The target is 2-C-methyl-D-erythritol 2,4-cyclodiphosphate synthase from Chloroflexota.

Target sequence: MRVGTGFDVHNLNNNRKLILGGVEIPFGKGLEGHSDGDVVIHAIIDSLLGASGLGDIGQYFPSSDMKYKDINSISLLESTLEIINAAGWSIGNIDVTIIAQEPKLSTFIELIKTSLSTALNIKSNLINIKATTTDGLGFIGQGKGIACQSVALIE

Starting minibinder sequence: DKPLFFNGMVEYYRLRDAGKYDEAMKVLKYLIKNLKNEEYIDDARHWARLLKKQAAEAAAKAAQ

Computed backbone of the complex, before any changes:
Amino acid sequence: MRVGTGFDVHNLNNNRKLILGGVEIPFGKGLEGHSDGDVVIHAIIDSLLGASGLGDIGQYFPSSDMKYKDINSISLLESTLEIINAAGWSIGNIDVTIIAQEPKLSTFIELIKTSLSTALNIKSNLINIKATTTDGLGFIGQGKGIACQSVALIE
Amino acid sequence: DKPLFFNGMVEYYRLRDAGKYDEAMKVLKYLIKNLKNEEYIDDARHWARLLKKQAAEAAAKAAQ
């Protein structure tokens, strides 16, 4: 068994859709990035690659490569599953913390779990999703960005 | 029910951030009255309670 962690953060922008874990969230703002800006999926990818000892998301899906421009991050997650499986690893469990002042995410937690468990071909109870604020502190508390931390166990 | 909730919540956020608290509350009240999904209704009610507090605080500050 091995453990890995991932952390990602993106700016909020008024002209983008908010996608978290492959689920569109109504907000009127979205996250910047070369892909769809899905900070949840990006953190999970890094945790899986980290646990596998295979590097990070930028090594496999560089932002300079035009074939990843505006790509759905679910596709990157599916590719990551193939990479870790080819190295002989399977997912044990994943624990995710979304750090956002807004929007309220509680209504969407189960949809996010279903989206991620489907993409990773694992039981939904192997993925836990938590959301927290920073109590109005810092750039996250001021609504300038959203962060995500992921911890993954592989076996 | 999903398109009504999505469009309404986006409109609520935009009006609230523009300081148009009465208009933002009208959007939330419309959602509460017309949505059928209980989780969506509960979400809209949550925001209505917070908006009421925010509007009262803004009115008190303007009176200083």

All structures here are computer models, and all effects on binding are predicted from them, not measured.

## Step 1: Y13F

The starting design, our first template, has no reliable placement on the target, so the contacts of its Y13, in helix 1, are unknown. Where does Y13F stand against it in predicted binding?

It falls behind. The binder still has no clear placement without the hydroxyl, so contacts cannot explain the loss.

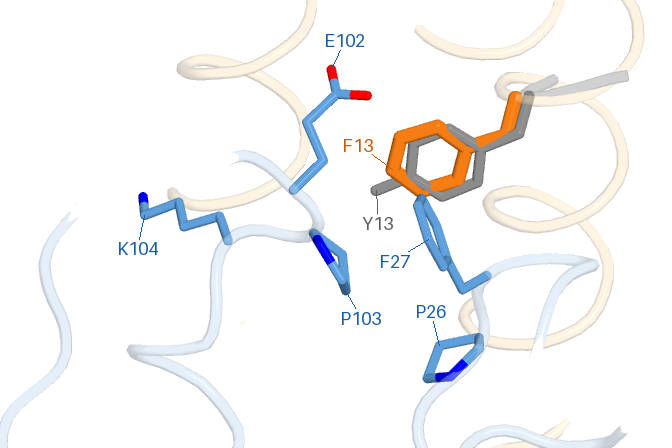
Y13F near target P26, F27 and E102, with the old side chain gray, the new one orange and target residues blue. Throughout, dashed lines are the polar contacts of just the one model drawn; the discussion ignores those that don't recur across predictions.

## Step 2: M9Y

Binder M9, also in helix 1, has no established partner either. Would M9Y make the modelled complex more or less stable?

Less stable. A bulky ring may fit less easily than flexible methionine, but the pose is too uncertain to tell.

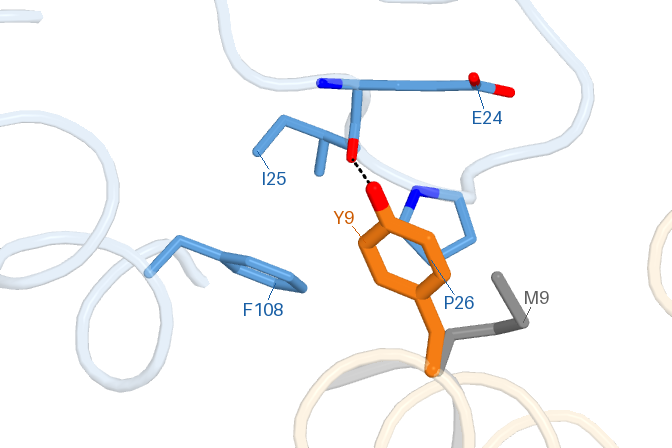
M9Y near target E24, I25, P26 and F108, with the old binder overlaid on the new pose.

## Step 3: V10L/D17L/E39D

V10L/D17L/E39D makes helix 1 more hydrophobic and shortens an acidic side chain in helix 3, all at positions with unknown contacts. Does predicted binding rise?

No, it falls. The variant finds no dependable position on the target, and no single mutation can be blamed.

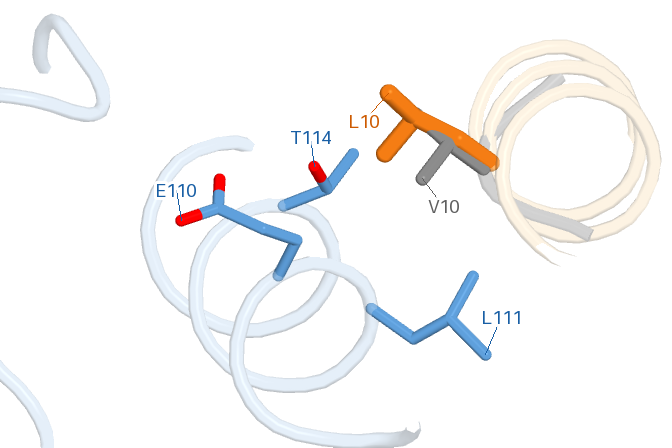
V10L near target E110, L111 and T114, with the old binder overlaid on the new pose.

## Step 4: F5N/Y40L/D43Y

F5N/Y40L/D43Y removes a ring from each of helices 1 and 3 and replaces a helix 3 acid with tyrosine. The original contacts are again unknown. Is the variant predicted to bind better?

No, worse. Its placement is too doubtful to suggest why, and the starting design remains the template.

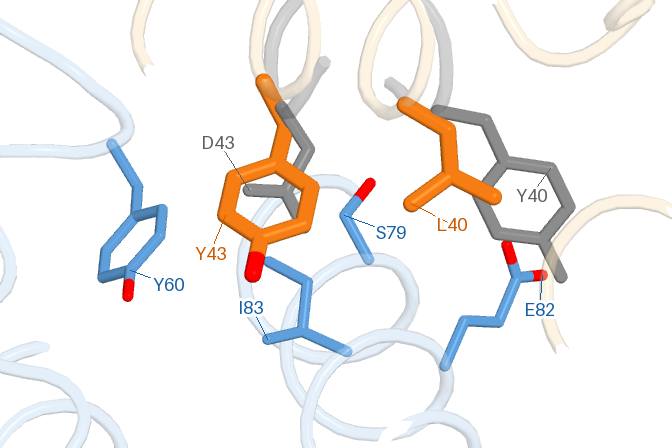
Y40L/D43Y near target Y60, S79, E82 and I83, with the old binder overlaid on the new pose.

## Step 5: W47E

Binder W47 is a large aromatic residue in helix 3 with no established contacts. Does W47E reduce predicted affinity?

No, it raises it greatly, and this variant becomes the template. The binder now has a well-defined pose, with helix 1 against target P26. The new E47 lies close to target E102, and like charges repel, so that contact does not explain the gain. Perhaps the bulky tryptophan obstructed this arrangement.

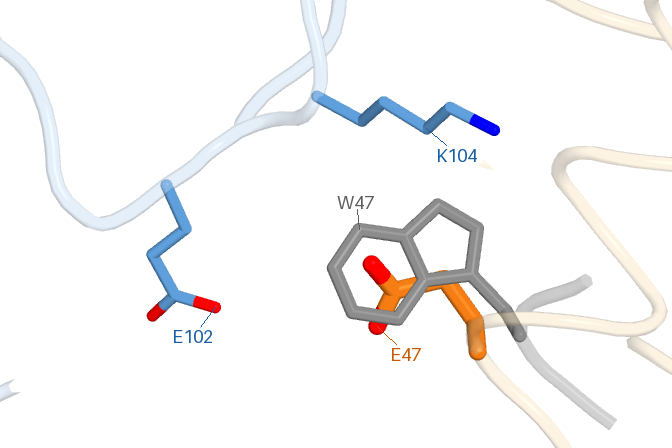
W47E beside target E102 and K104.

## Step 6: K2R/V10R/D17R

In helix 1, binder K2 grazes target L111, V10 rests on target P26, and D17 just reaches target K29. How does K2R/V10R/D17R compare with the template in predicted binding?

It is far behind. Binder R2 packs against target L111, R10 forms a salt bridge with target E24, and R17 skims target N14, F27, G28 and K29. However, position 10 no longer packs against target P26, and binder F6 loses target I25. The new contacts probably fail to repay the lost nonpolar packing, though the mutations' effects cannot be separated.

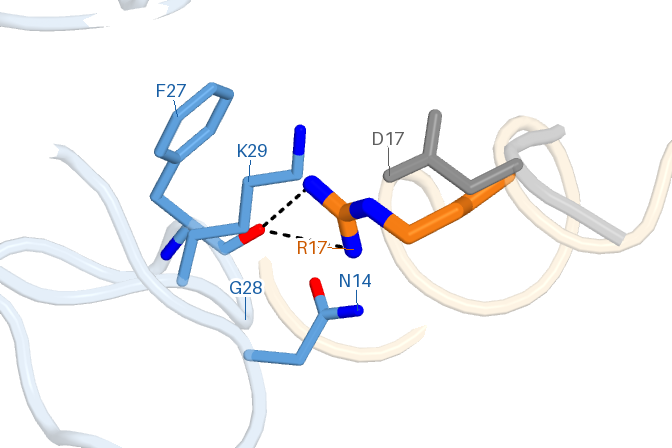
D17R near target N14, F27, G28 and K29.

## Step 7: K2Q

Binder K2 makes only glancing contact with target L111. Would K2Q leave the modelled complex more or less stable?

About equally stable, so the template keeps K2. Glutamine touches the leucine just as lightly, which suggests that the positive charge contributes little here.

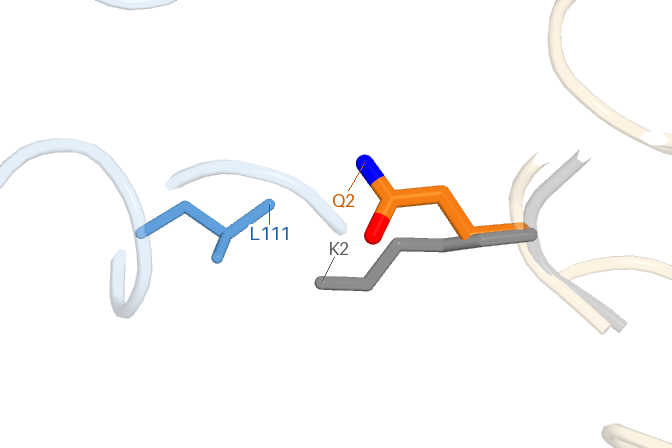
K2Q beside target L111.

## Step 8: F6Y/R16H/Y40Q

In helix 1, binder F6 lies against target E24, I25 and P26, and R16 forms a salt bridge with target E102. In helix 3, Y40 brushes target T107. Does predicted binding rise after F6Y/R16H/Y40Q?

No, it falls sharply, and the pose becomes uncertain. Histidine, shorter and mostly neutral, probably cannot keep the salt bridge, and a hydroxyl at position 6 may disturb packing. Any of the three mutations could contribute.

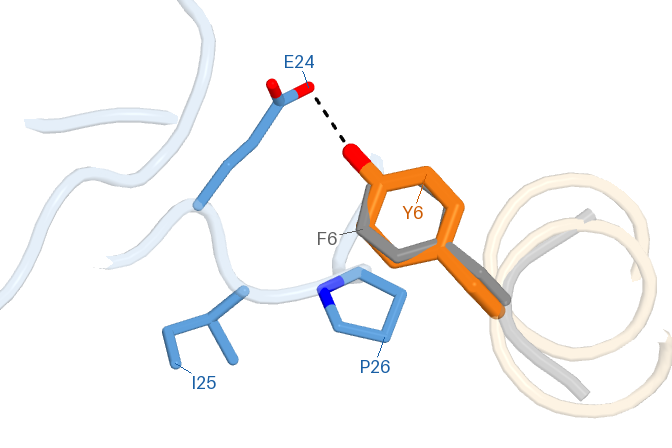
F6Y near target E24, I25 and P26.

## Step 9: E39A

Binder E39, in helix 3, leans on T107 in a target helix. Is the binder expected to bind better with E39A?

No, about the same, and E39 stays. Alanine hardly reaches the threonine, so the longer side chain's contact seems to be worth little.

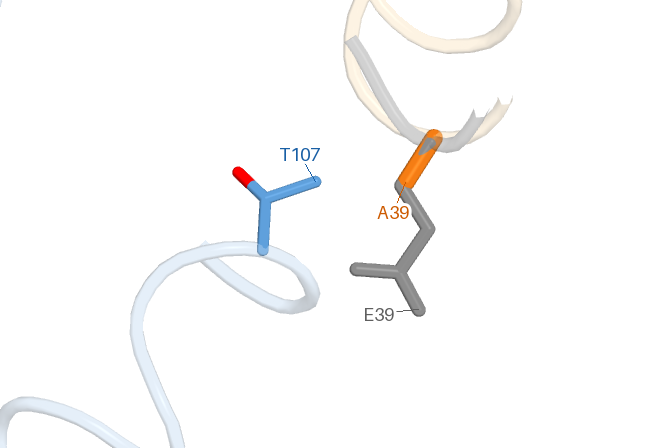
E39A beside target T107.

## Step 10: M9S

Binder M9 sits against P26 in a target loop. Does M9S reduce computed affinity?

Yes, it does, and M9 is kept. Serine still contacts the proline, but a small polar group probably covers that nonpolar ring less well. Tyrosine also lost in step 2, on the earlier template, so size alone is unlikely to be what matters.

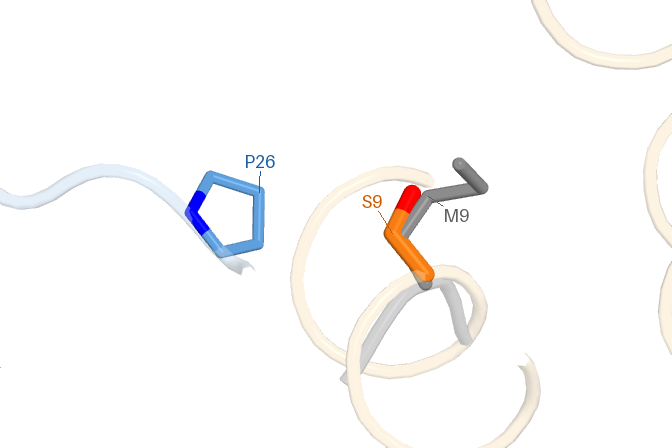
M9S beside target P26.

## Step 11: V10L/Y13W/L50V

Binder V10 contacts target P26, and Y13 contacts target P26 and F27. Binder L50, in helix 3, has no consistent partner. Where does V10L/Y13W/L50V stand in predicted binding?

It comes out ahead and becomes the template. Binder L10 stays on target P26, while W13 hydrogen-bonds to that proline's backbone and packs against target F27, E102 and P103. Binder V50 grazes target E102, and binder D43 loses a salt bridge with target K104. Fuller coverage of the target loops may explain the gain, but no one mutation can take the credit.

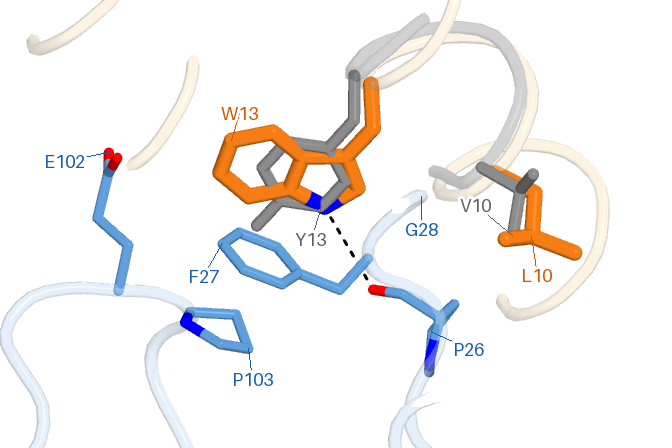
V10L/Y13W among target P26, F27, G28, E102 and P103.

## Step 12: W13A

Binder W13 now spans two target loops, touching P26 and F27 in one and E102 and P103 in the other. Would W13A make the modelled complex more or less stable?

Much less stable, and the binder no longer has a reliable placement. A methyl group presumably cannot fill the space between the loops, so W13 stays.

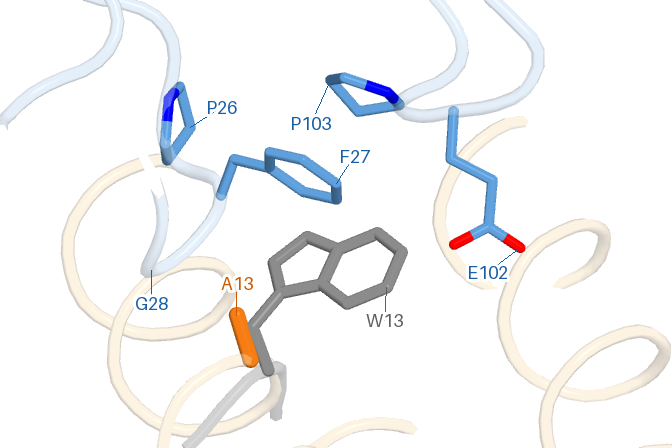
W13A among target P26, F27, G28, E102 and P103.

## Step 13: H46Y

Binder H46, in helix 3, lies against target K104. Does predicted binding rise after H46Y?

No, it stays flat, and the template is unchanged. Tyrosine rests on the same lysine, suggesting that either ring offers it an adequate surface.

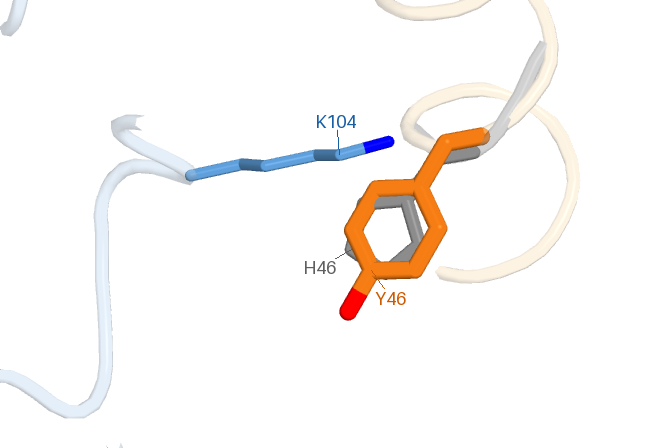
H46Y beside target K104.

## Step 14: W13I

W13I puts a branched aliphatic side chain where the binder's tryptophan meets target P26, F27, E102 and P103. Is the variant predicted to bind better?

No, far worse, and its pose is unresolved. Hydrophobicity alone seems insufficient here, perhaps because isoleucine lacks the reach and flat face of a ring.

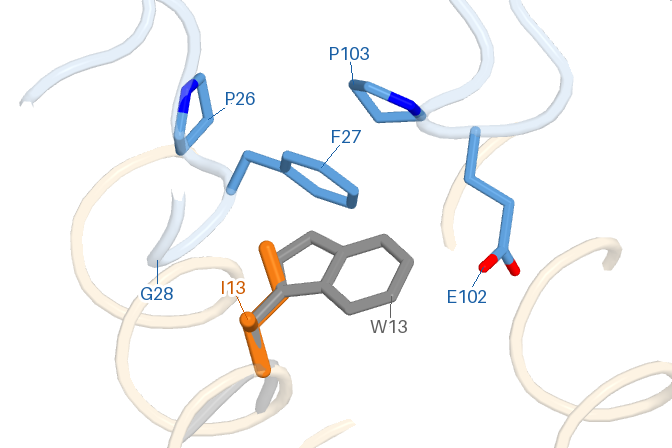
W13I near target P26, F27, E102 and P103, with the variant overlaid on the template's pose.

## Step 15: K2F

Binder K2, near the start of helix 1, still only brushes target L111. Does K2F reduce predicted affinity?

No, it raises it, and K2F joins the template. The ring packs against target F108 and L111, and binder E39 picks up packing against target T107. Since glutamine made little difference here, the gain probably comes from covering this hydrophobic patch more than from removing a charge.

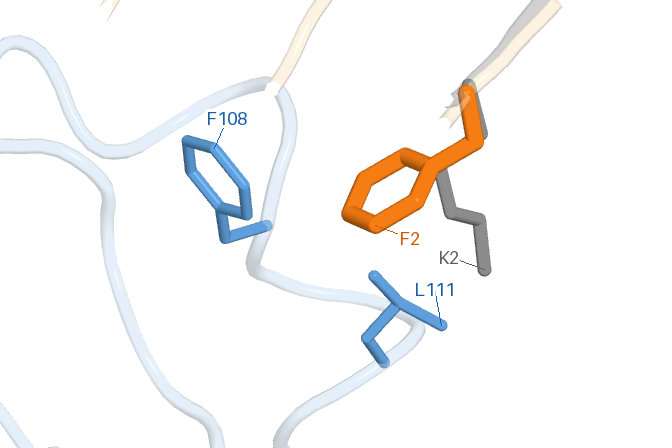
K2F beside target F108 and L111.

## Step 16: W13Y

Binder W13 hydrogen-bonds to the backbone of target P26 and presses against target F27, E102 and P103. Where does W13Y, which restores the original residue, stand in predicted binding?

It is level with the template, which keeps W13. Tyrosine packs against target P26, F27 and P103 without the hydrogen bond. Aromatic packing therefore appears to matter more than that bond, and the gain in step 11 need not have come from Y13W.

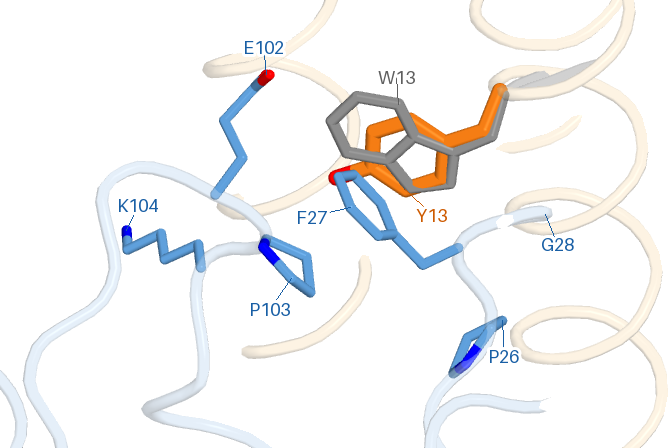
W13Y among target P26, F27, E102, P103 and K104.

## Step 17: F6L

Binder F6 lies across target E24 and P26. Would the modelled complex be more or less stable with F6L?

Far less stable, so F6 stays. Leucine keeps the contact with target P26 but loses target E24, and binder E39 loses its packing against target T107. The broad ring probably covers more of the loop and may help seat the whole binder.

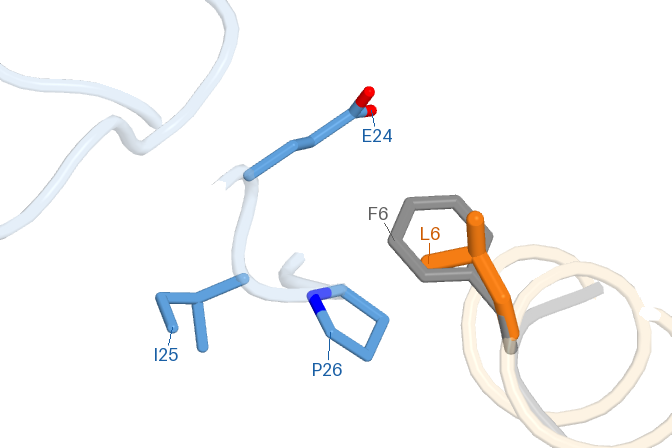
F6L beside target E24, I25 and P26.

## Step 18: F6N/W13L/E47D

Binder F6 contacts target E24 and P26, W13 bridges the two target loops, and E47 sits near target E102. Does predicted binding rise after F6N/W13L/E47D?

No, it drops steeply, leaving no trustworthy pose. Given the single mutations at positions 6 and 13, losing both rings is the likely cause. The effect of E47D cannot be separated out.

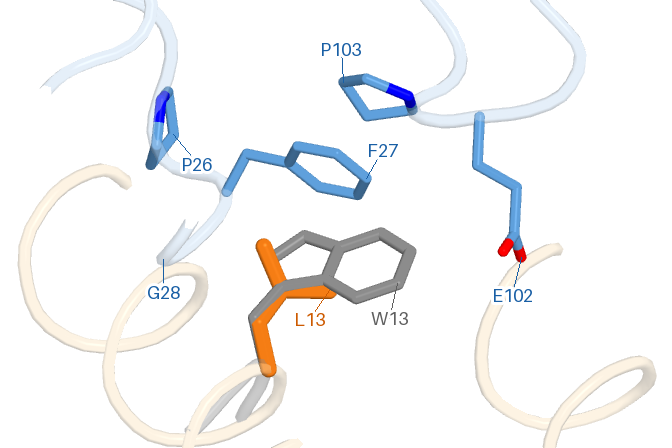
W13L near target P26, F27, E102 and P103, with the variant overlaid on the template's pose.

## Step 19: F6E/M9V/W13T

Binder F6, M9 and W13 all meet target P26 from one face of helix 1. Is the binder expected to bind better with F6E/M9V/W13T?

No, far worse, and it can no longer be placed with confidence. The smaller side chains probably dismantle the packing around the proline, and binder E6 may also repel target E24. The template stands.

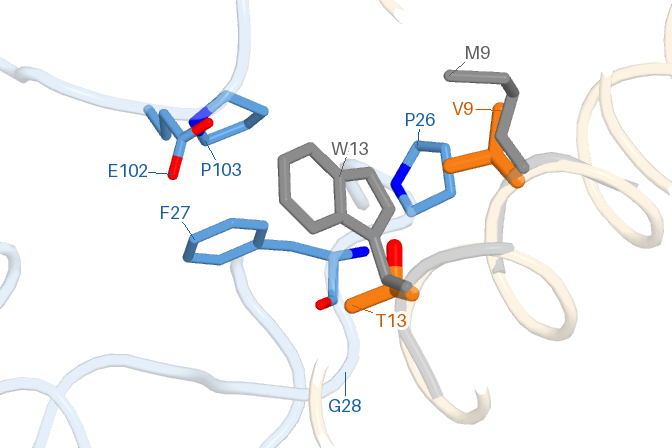
M9V/W13T near target P26, F27, E102 and P103, with the variant overlaid on the template's pose.

## The best design

The best design is the template from step 15, which carries K2F/V10L/Y13W/W47E/L50V. It has a confidently modelled interface and is predicted to bind far better than the start.

Final sequence: DFPLFFNGMLEYWRLRDAGKYDEAMKVLKYLIKNLKNEEYIDDARHEARVLKKQAAEAAAKAAQ

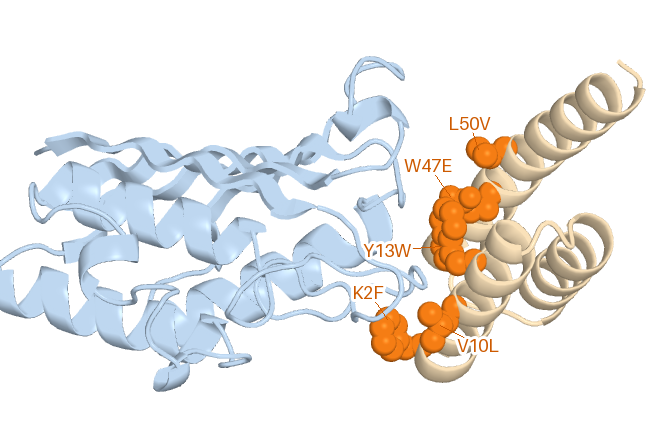
The whole final complex, with the target pale blue, the binder pale orange and side chains that differ from the start as orange spheres.

## What this target wants

The predictions favor a nonpolar face on binder helix 1 that surrounds target P26. They prefer phenylalanine at position 6, methionine at 9, and tryptophan or tyrosine at 13. Leucine at 10 fits this face, though it was never tested alone. Phenylalanine at 2 extends the packing to target F108 and L111. In the final model, binder F5 also rests on target T107 and F108, and binder R16 pairs with target E102, but neither contribution was isolated.

On helix 3, binder E39 and Y40 lie against target T107, D43 hydrogen-bonds to it, and H46 meets target K104. Positions 39 and 46 tolerate E39A and H46Y. At 47, the predictions strongly favor glutamate over tryptophan, despite the nearby negative charge of target E102.

They argue against leucine at binder position 6, alanine or isoleucine at 13, and serine or tyrosine at 9. They also suggest caution about trading the packing around target P26 for charged contacts, even when a new salt bridge forms.